# An antibody Fv against Methanocella ADP-ribose pyrophosphatase

The starting design was an antibody Fv modelled against ADP-ribose pyrophosphatase from Methanocella, lying across a surface of strands and loops. The target sequence used may represent one domain of the enzyme.

Target sequence: MAVRFIVGCGAIVVGKDKKMLMVRQMVGYWAGRWIFPGGKLEMGETLEAAARREVLEETGCRFETVRQIGAYVSYDPDTTFEKQVVLVYYLGNYSGGTLVVGEGVIDSGWFSVDEIEAMAAKGEVPAILLKVMKDALYDQ

Starting design: VH: QVQLVQSGAEVKKPGASVKVSCKAFGYTFTKYIIHWVRQAPGQGLEWVGWIDPDYGSTKYAQKFQGRVTMTRDTSISTAYMELSRLRSDDTAVYYCARDYDDDGSGLLLVWGQGTMVTVSS VL: DIQMTQSPSSVSASVGDRVTIACRASQDIYYLLNWYQQRPGKAPQLLIYAAFALHSGVPSRFSGSGSGTDFTLTINSLQPEDFATYYCQQSFKTPLTFGGGTKLEIK

Modelled complex:
């Protein structure tokens, strides 16, 4: 069988005091850890529409797109996740909605850059997402 | 209601093969990975492998590689596990279990009732 | 393969007691640890996923904690239906592996 590809779409949503919206993943490779909200691209969606849908579903929040941050690859054939994942992230500004703990997540919240870095140092945020955050902040 | 119903108990001689079925009810069969897990009498749980019923792709624990074949028939929402060249230490209850999603998250959400396979001369 | 070590292998307790079961992984599995309950003659049933999250319908007297390599299942105020065998299971890598089980018996 050919290796399956999954396209994941998400966003770094920046809110008040430059805090970033995060969710605690329910299942999957990063279960139990804090990530930027996102999920699988569905048939017929654009990448940006998928990111907006997942952020809304998981957190109740909406955002206005600033730019696409980039695309990233995650693949580990020795894990339960034997699919190559292409992760596309958007940078956005919070534009409405009341924060909830939504579909497919255990928790949600707003975190400063310093808090996210500290969490990553403790293994609570995946290292690839720290790279995504740095690309969002420093490639402008 | 989501349910997995397995075929009945089997008694086999060493060297034979056994094929256990697992019929799914109450959900879209092709949306979720099916795992097979066995439990020898009085022992713990041992993962045998999984099948993605949409694509038919499989992964097996190394100790079963070459002896196990997992298949499915999507028209009747049924997964199968066949174990060949049976030995007495293959005597176990064999469970099918549904994963949370199609990615093989390893979260075994719904379990079948189990199928006892006894291998004796 | 990731080895999962449960302790104790068995425990005797009374209705109303608090019981703690430990599970250790041979390597970092982050939060990818699930707990199952198996009553005699029955299939296992999911109790806890992501180390700490209760599966739908599981009573709040069950709780899970830990991350990395050290995990704990706690049952507060045991009920008669809780006397069963409990298994931890890592979902980080294939092959999926289970702890050896902890049999909880009535005193």
């Amino acid at each position: 069988m050919a290796v399956r590809f999954i396209v994941g779409c998400g966003a770094i949503v920046v809110g008040k005091d430059k805090k970033m919206l995060m969710v605690r993943q329910m299942v999957g490779y990063w279960a139990g850890r804090w990530i930027f909200p996102g999920g699988k691209l569905e048939m017929g969606e654009t990448l940006e529409a998928a990111a907006r849908r997942e952020v809304l579903e998981e957190t109740g929040c909406r955002f206005e797109t600033v730019r696409q941050i980039g695309a990233y690859v995650s693949y580990d054939p020795d894990t339960t996740f034997e699919k190559q994942v292409v992760l596309v992230y958007y940078l956005g500004n919070y534009s409405g909605g009341t924060l909830v703990v939504g579909e497919g997540v255990i928790d949600s919240g707003w975190f400063s850059v310093d808090e996210i870095e500290a969490m990553a140092a403790k293994g609570e945020v995946p290292a690839i997402l720290l790279k995504v955050m740095k690309d969002a902040l420093y490639d402008q | 209601q989501v349910q997995l119903v397995q075929s009945g108990a089997e008694v086999k001689k060493p060297g034979a093969s056994v094929k256990v079925s697992c019929k799914a009810f109450g959900y879209t069969f092709t949306k979720y990975i099916i795992h097979w897990v066995r439990q020898a009498p009085g022992q713990g749980l041992e993962w045998v492998g999984w099948i993605d019923p949409d694509y038919g792709s499989t992964k097996y624990a190394q100790k079963f590689q070459g002896r196990v074949t997992m298949t499915r028939d999507t028209s009747i929402s049924t997964a199968y596990m066949e174990l060949s060249r049976l030995r007495s230490d293959d005597t176990a209850v064999y469970y099918c279990a549904r994963d949370y999603d199609d990615d093989g998250s390893g979260l075994l959400l719904v379990w079948g009732q189990g199928t006892m396979v006894t291998v004796s001369s | 393969d990731i080895q999962m070590t449960q302790s104790p292998s068995s425990v005797s307790a009374s209705v109303g007691d608090r019981v703690t079961i430990a599970c250790r992984a041979s390597q970092d599995i982050y939060y990818l640890l699930n707990w199952y309950q198996q009553r005699p003659g029955k299939a296992p049933q999911l109790l806890i996923y992501a180390a700490f999250a209760l599966h739908s319908g599981v009573p709040s007297r069950f709780s899970g904690s830990g991350s990395g390599t050290d995990f704990t299942l706690t049952i507060n105020s045991l009920q008669p239906e809780d006397f069963a065998t409990y298994y931890c299971q890592q979902s980080f890598k294939t092959p999926l592996t289970f702890g050896g089980g902890t049999k909880l018996e009535i005193k």

Residues are numbered sequentially along each chain, not by an antibody scheme. Nothing here was measured: the structures were predicted, and each outcome came from comparing computed interfaces.

The heavy chain supplied the ion pairs. In CDR-H2, heavy-chain D52 paired with target R4 and heavy-chain K59 with target E82. In CDR-H3, heavy-chain D102 and D103 engaged target K40 and K83. The light chain relied more on aromatic rings, which rested against target R24, M26, Y29, R33 and I106, while its CDR-L3 ran alongside the target loop from D78 to T80.

Each variant was made from the current lead, the best design up to that point, and compared with it.

## CDR-L3 and CDR-H2 around the target's T80 loop

Light-chain F92W, in CDR-L3, scored about level with the starting design and was not kept. Like phenylalanine, tryptophan lay against target Y29 and T79, and its backbone hydrogen-bonded to that of target T80. The larger ring found no new partner.

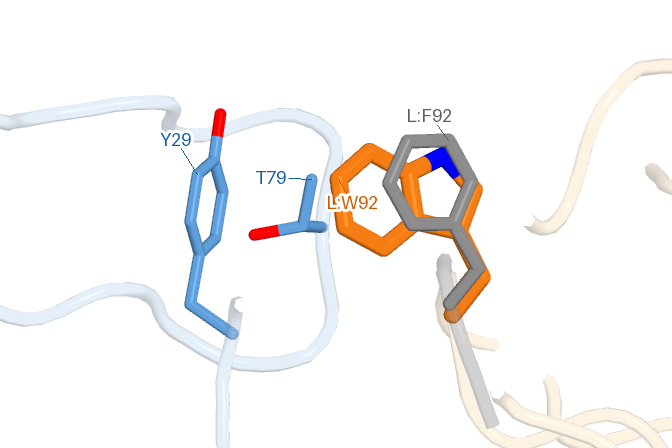
Light-chain F92W, with the old side chain in gray, the new one in orange, and target Y29 and T79 in blue. The close-ups each come from a single predicted structure, whose polar contacts are dashed; only those that persist from model to model count as bonds in the text.

Heavy-chain Y55D, in CDR-H2, gave a better predicted binder, which became the current lead. The tyrosine had leaned on target R4, whereas the aspartate held no consistent contact in this model. Elsewhere, light-chain K93 gained a backbone hydrogen bond to target T80. A negative charge near an arginine may have been favorable, although no direct contact established that here.

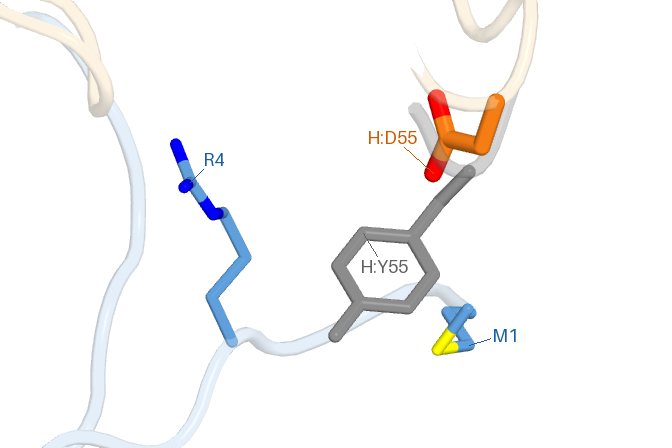
Heavy-chain Y55D beside target M1 and R4.

The variant with heavy-chain W50I, also in CDR-H2, scored above the current lead and replaced it. Tryptophan had touched target T80, while isoleucine reached both T80 and F81. Heavy-chain D52 and S57 also closed against target F81, and heavy-chain D103 gained a backbone hydrogen bond to target T80. In exchange, light-chain S91 and F92 lost their backbone hydrogen bonds to that threonine, and light-chain F52 lost touch with target G32. Replacing the bulky indole probably let CDR-H2 settle around the target's phenyl ring.

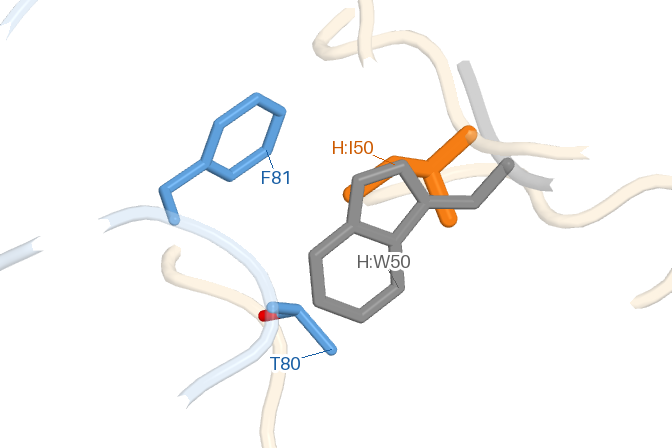
Heavy-chain W50I with target T80 and F81.

On this heavy-chain W50I/Y55D background, light-chain F92Y made no appreciable difference to predicted binding and was left out. Either ring rested on target Y29, and the added hydroxyl made no new bond to the target.

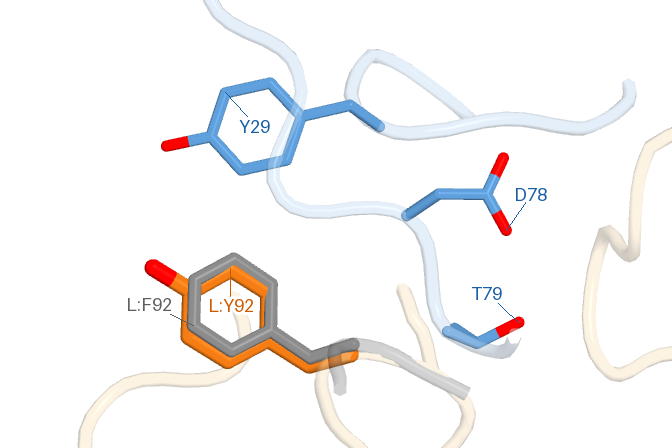
Light-chain F92Y near target Y29, D78 and T79.

Heavy-chain S57D, in CDR-H2, scored on a par with the current lead, which stayed in place. Aspartate preserved the serine's contact with target F81, touched target M1 and formed a salt bridge with target R4. The cost of stripping water from a carboxylate may have offset the new ion pair.

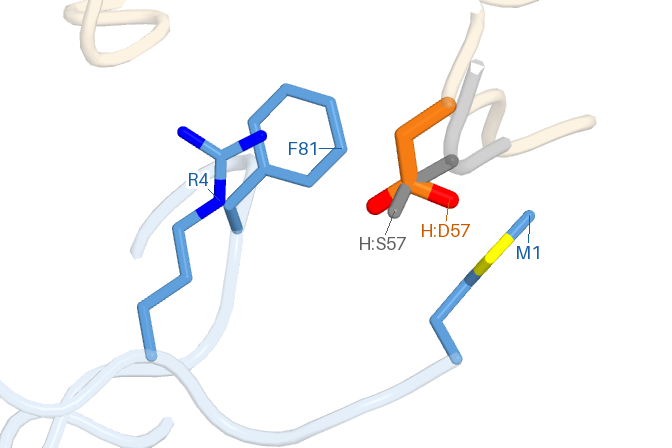
Heavy-chain S57D among target M1, R4 and F81.

With light-chain F92I, the design was neither a better nor a poorer predicted binder, and the edit was set aside. Isoleucine still met target Y29, and light-chain F52 regained its contact with target G32. Together with the tryptophan and tyrosine variants, this suggested that a sizeable hydrophobic surface sufficed here, aromatic or not.

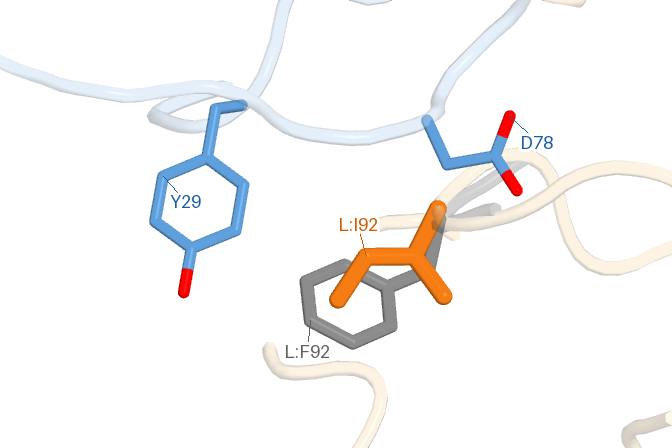
Light-chain F92I beside target Y29 and D78.

## CDR-L2 and CDR-H3 against the target's strands

Light-chain F52Y, in CDR-L2, scored below the current lead and was dropped. Tyrosine retained the phenylalanine's packing against target R24 and I106 and added a hydrogen bond to R24, so the contacts alone did not explain the loss. Perhaps partly burying the hydroxyl cost more than its bond returned.

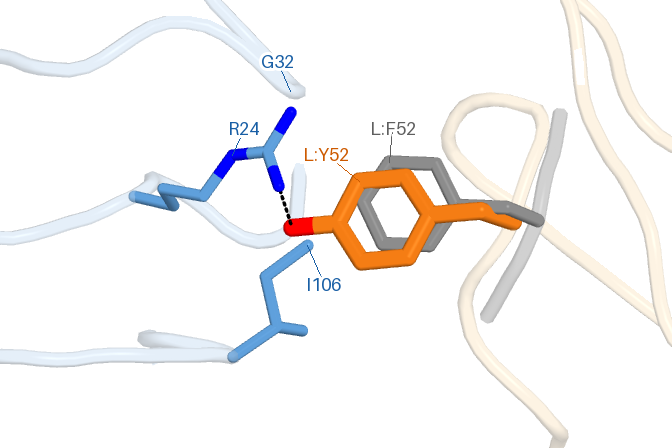
Light-chain F52Y with target R24, G32 and I106.

Heavy-chain D103N, in CDR-H3, left predicted binding essentially unchanged and was not adopted. The salt bridge to target K40 became a hydrogen bond, and the backbone bond to target K83 survived while that to target T80 disappeared. Meanwhile, heavy-chain K59 gained bonds to target D78 and the T80 backbone, and light-chain T94 bonded to target D78. The charge seemed dispensable, though these gains may have masked a cost.

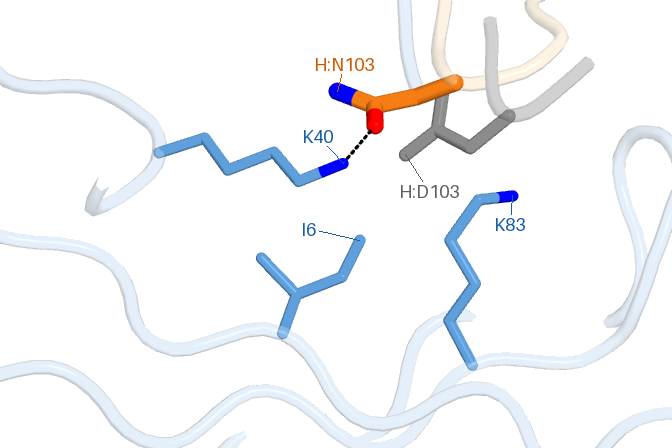
Heavy-chain D103N among target I6, K40 and K83.

## CDR-H2 and CDR-L1 against the target's loops

Heavy-chain I50L produced a poorer predicted binder, so isoleucine stayed. Leucine did not maintain the contacts with target T80 and F81. Heavy-chain D52 and S57 also came away from F81, and heavy-chain D103 lost its backbone bond to T80, undoing the contacts gained with W50I. Because leucine and isoleucine are isomers, shape was the likely cause: isoleucine branches closer to the backbone.

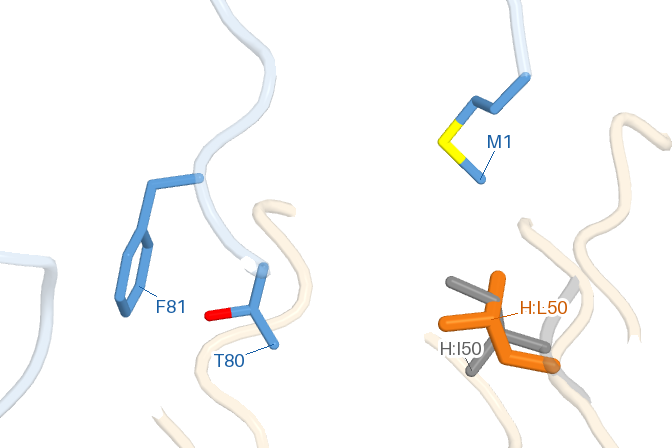
Heavy-chain I50L near target M1, T80 and F81.

Light-chain L32N, in CDR-L1, scored above the current lead and was carried forward. Leucine had lain against target Y29 and A31, whereas asparagine hydrogen-bonded to the backbone of target G28. Heavy-chain K59 gained a salt bridge with target D78 and a bond to the target T80 backbone, and heavy-chain D101 met target V27, although heavy-chain D103 lost its backbone bond to T80. Loops often expose unpaired peptide groups, so an amide may have suited this spot better than a hydrocarbon.

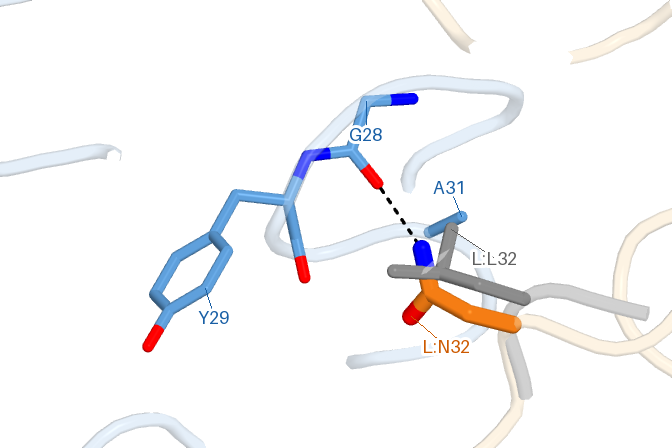
Light-chain L32N beside target G28, Y29 and A31.

Heavy-chain S57D, now tested with light-chain N32 present, again scored about the same as the current lead and was not retained. Aspartate paired with target R4 and kept the contact with target F81, while heavy-chain K59 reached target M1. In both backgrounds, an extra salt bridge brought no predicted advantage.

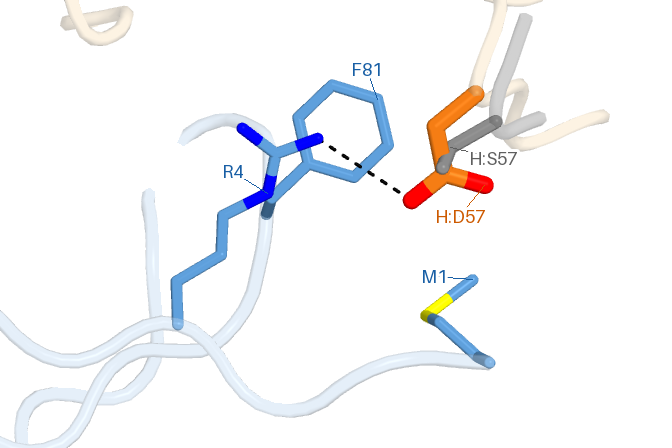
Heavy-chain S57D with target M1, R4 and F81.

## CDR-H3 and CDR-L1 along target V27 to R33

Heavy-chain D101F, in CDR-H3, made the design a poorer predicted binder and was discarded. Both side chains touched target V27, leaving no clear explanation in the contacts. A phenyl ring might seem a natural partner for valine, but the aspartate may have helped support the conformation of its own loop.

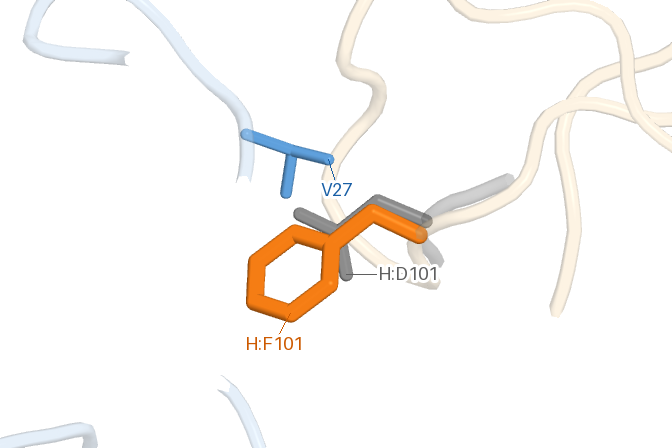
Heavy-chain D101F next to target V27.

The light-chain Y30E variant, altered in CDR-L1, scored below the current lead and went no further. Tyrosine's packing against target R33 gave way to a salt bridge. Light-chain N32 lost its bond to target G28, and heavy-chain D101 and D103 no longer packed against target V27 and K40, respectively. Heavy-chain L107 did reach V27, and D103 regained its backbone bond to target T80. Arginine offers a flat face as well as a charge, and a ring against it may have positioned the surrounding interface better.

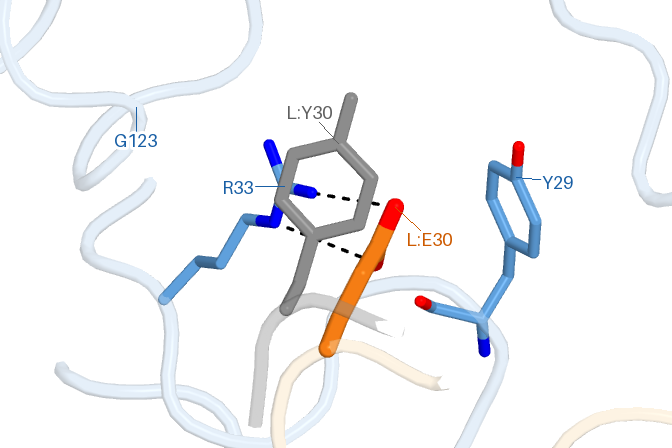
Light-chain Y30E among target Y29, R33 and G123.

## Heavy-chain aspartates near target R4 and T80

Heavy-chain D52S, in CDR-H2, was a comparable predicted binder and did not displace the current lead. Serine replaced the salt bridge to target R4 with a hydrogen bond and still touched target F81. Heavy-chain K59 lost its bonds to target D78 and T80, and heavy-chain D101 left target V27. A small polar group appeared sufficient, possibly because heavy-chain D55 supplied a negative charge nearby.

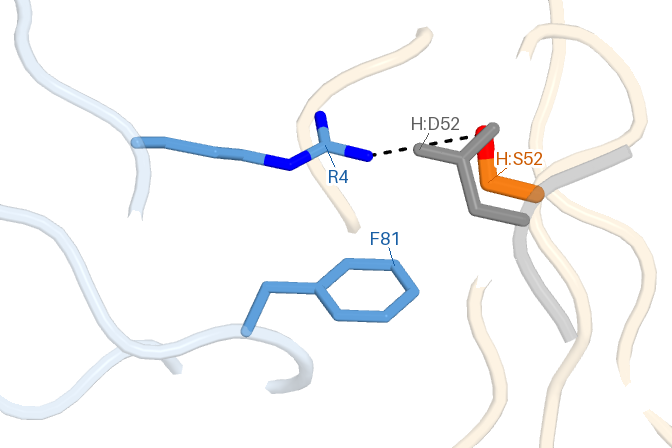
Heavy-chain D52S beside target R4 and F81.

Heavy-chain D99Y, at the base of CDR-H3, scored below the current lead and was rejected. Aspartate had only grazed target T80, and tyrosine made no lasting contact with the target, although heavy-chain I33 now met T80. The contacts explained little, but a large ring could have crowded the antibody's own loops.

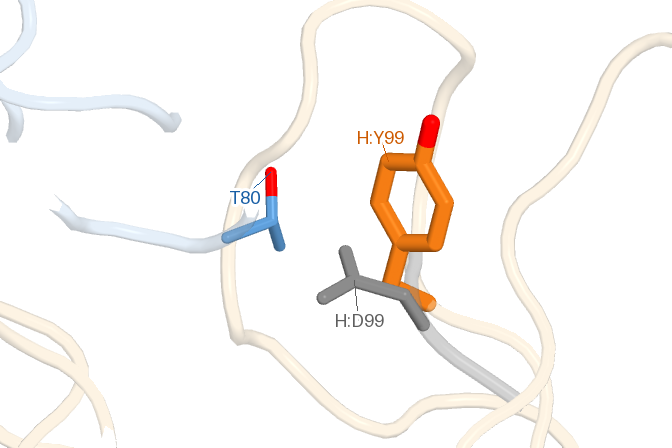
Heavy-chain D99Y near target T80.

## The interface as a whole

The best design combined heavy-chain W50I/Y55D with light-chain L32N. It was a far better predicted binder than the start, and its interface was modelled with confidence. In this model, heavy-chain D55 did form a salt bridge with target R4, and heavy-chain I33 joined the residues around target F81.

Final design: VH: QVQLVQSGAEVKKPGASVKVSCKAFGYTFTKYIIHWVRQAPGQGLEWVGIIDPDDGSTKYAQKFQGRVTMTRDTSISTAYMELSRLRSDDTAVYYCARDYDDDGSGLLLVWGQGTMVTVSS VL: DIQMTQSPSSVSASVGDRVTIACRASQDIYYNLNWYQQRPGKAPQLLIYAAFALHSGVPSRFSGSGSGTDFTLTINSLQPEDFATYYCQQSFKTPLTFGGGTKLEIK

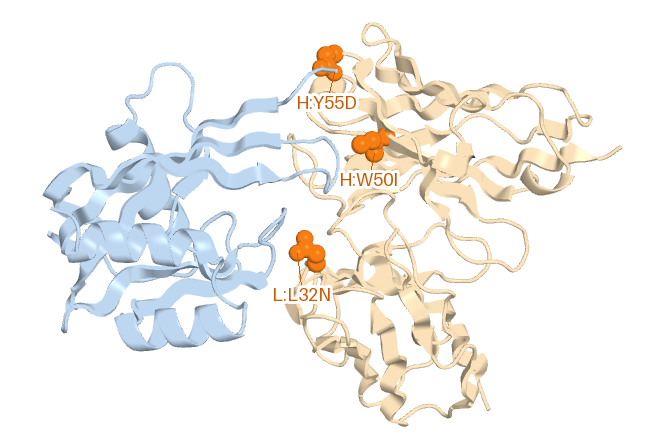
The whole final complex, with the target in pale blue, the binder in pale orange and the side chains that differ from the start as orange spheres.

On the heavy chain, the predictions favored isoleucine at position 50 against target T80 and F81, and aspartate over tyrosine at position 55 near target R4. Heavy-chain positions 52 and 57 each accepted aspartate or serine. Heavy-chain D102 and D103 faced target K40, with asparagine serving about as well at 103.

On the light chain, they favored asparagine at position 32 for the target G28 backbone, tyrosine at 30 against target R33, and phenylalanine at 52 against target R24 and I106. Light-chain position 92 accepted each of the large hydrophobic or aromatic residues tried against target Y29.

The predictions argued against leucine or tryptophan at heavy-chain 50, the aromatic replacements tried at heavy-chain 99 and 101, glutamate at light-chain 30 and tyrosine at light-chain 52. Across this surface, an added hydrogen bond or salt bridge was not enough by itself to improve predicted binding, and the fit of the surrounding residues appeared to matter as well.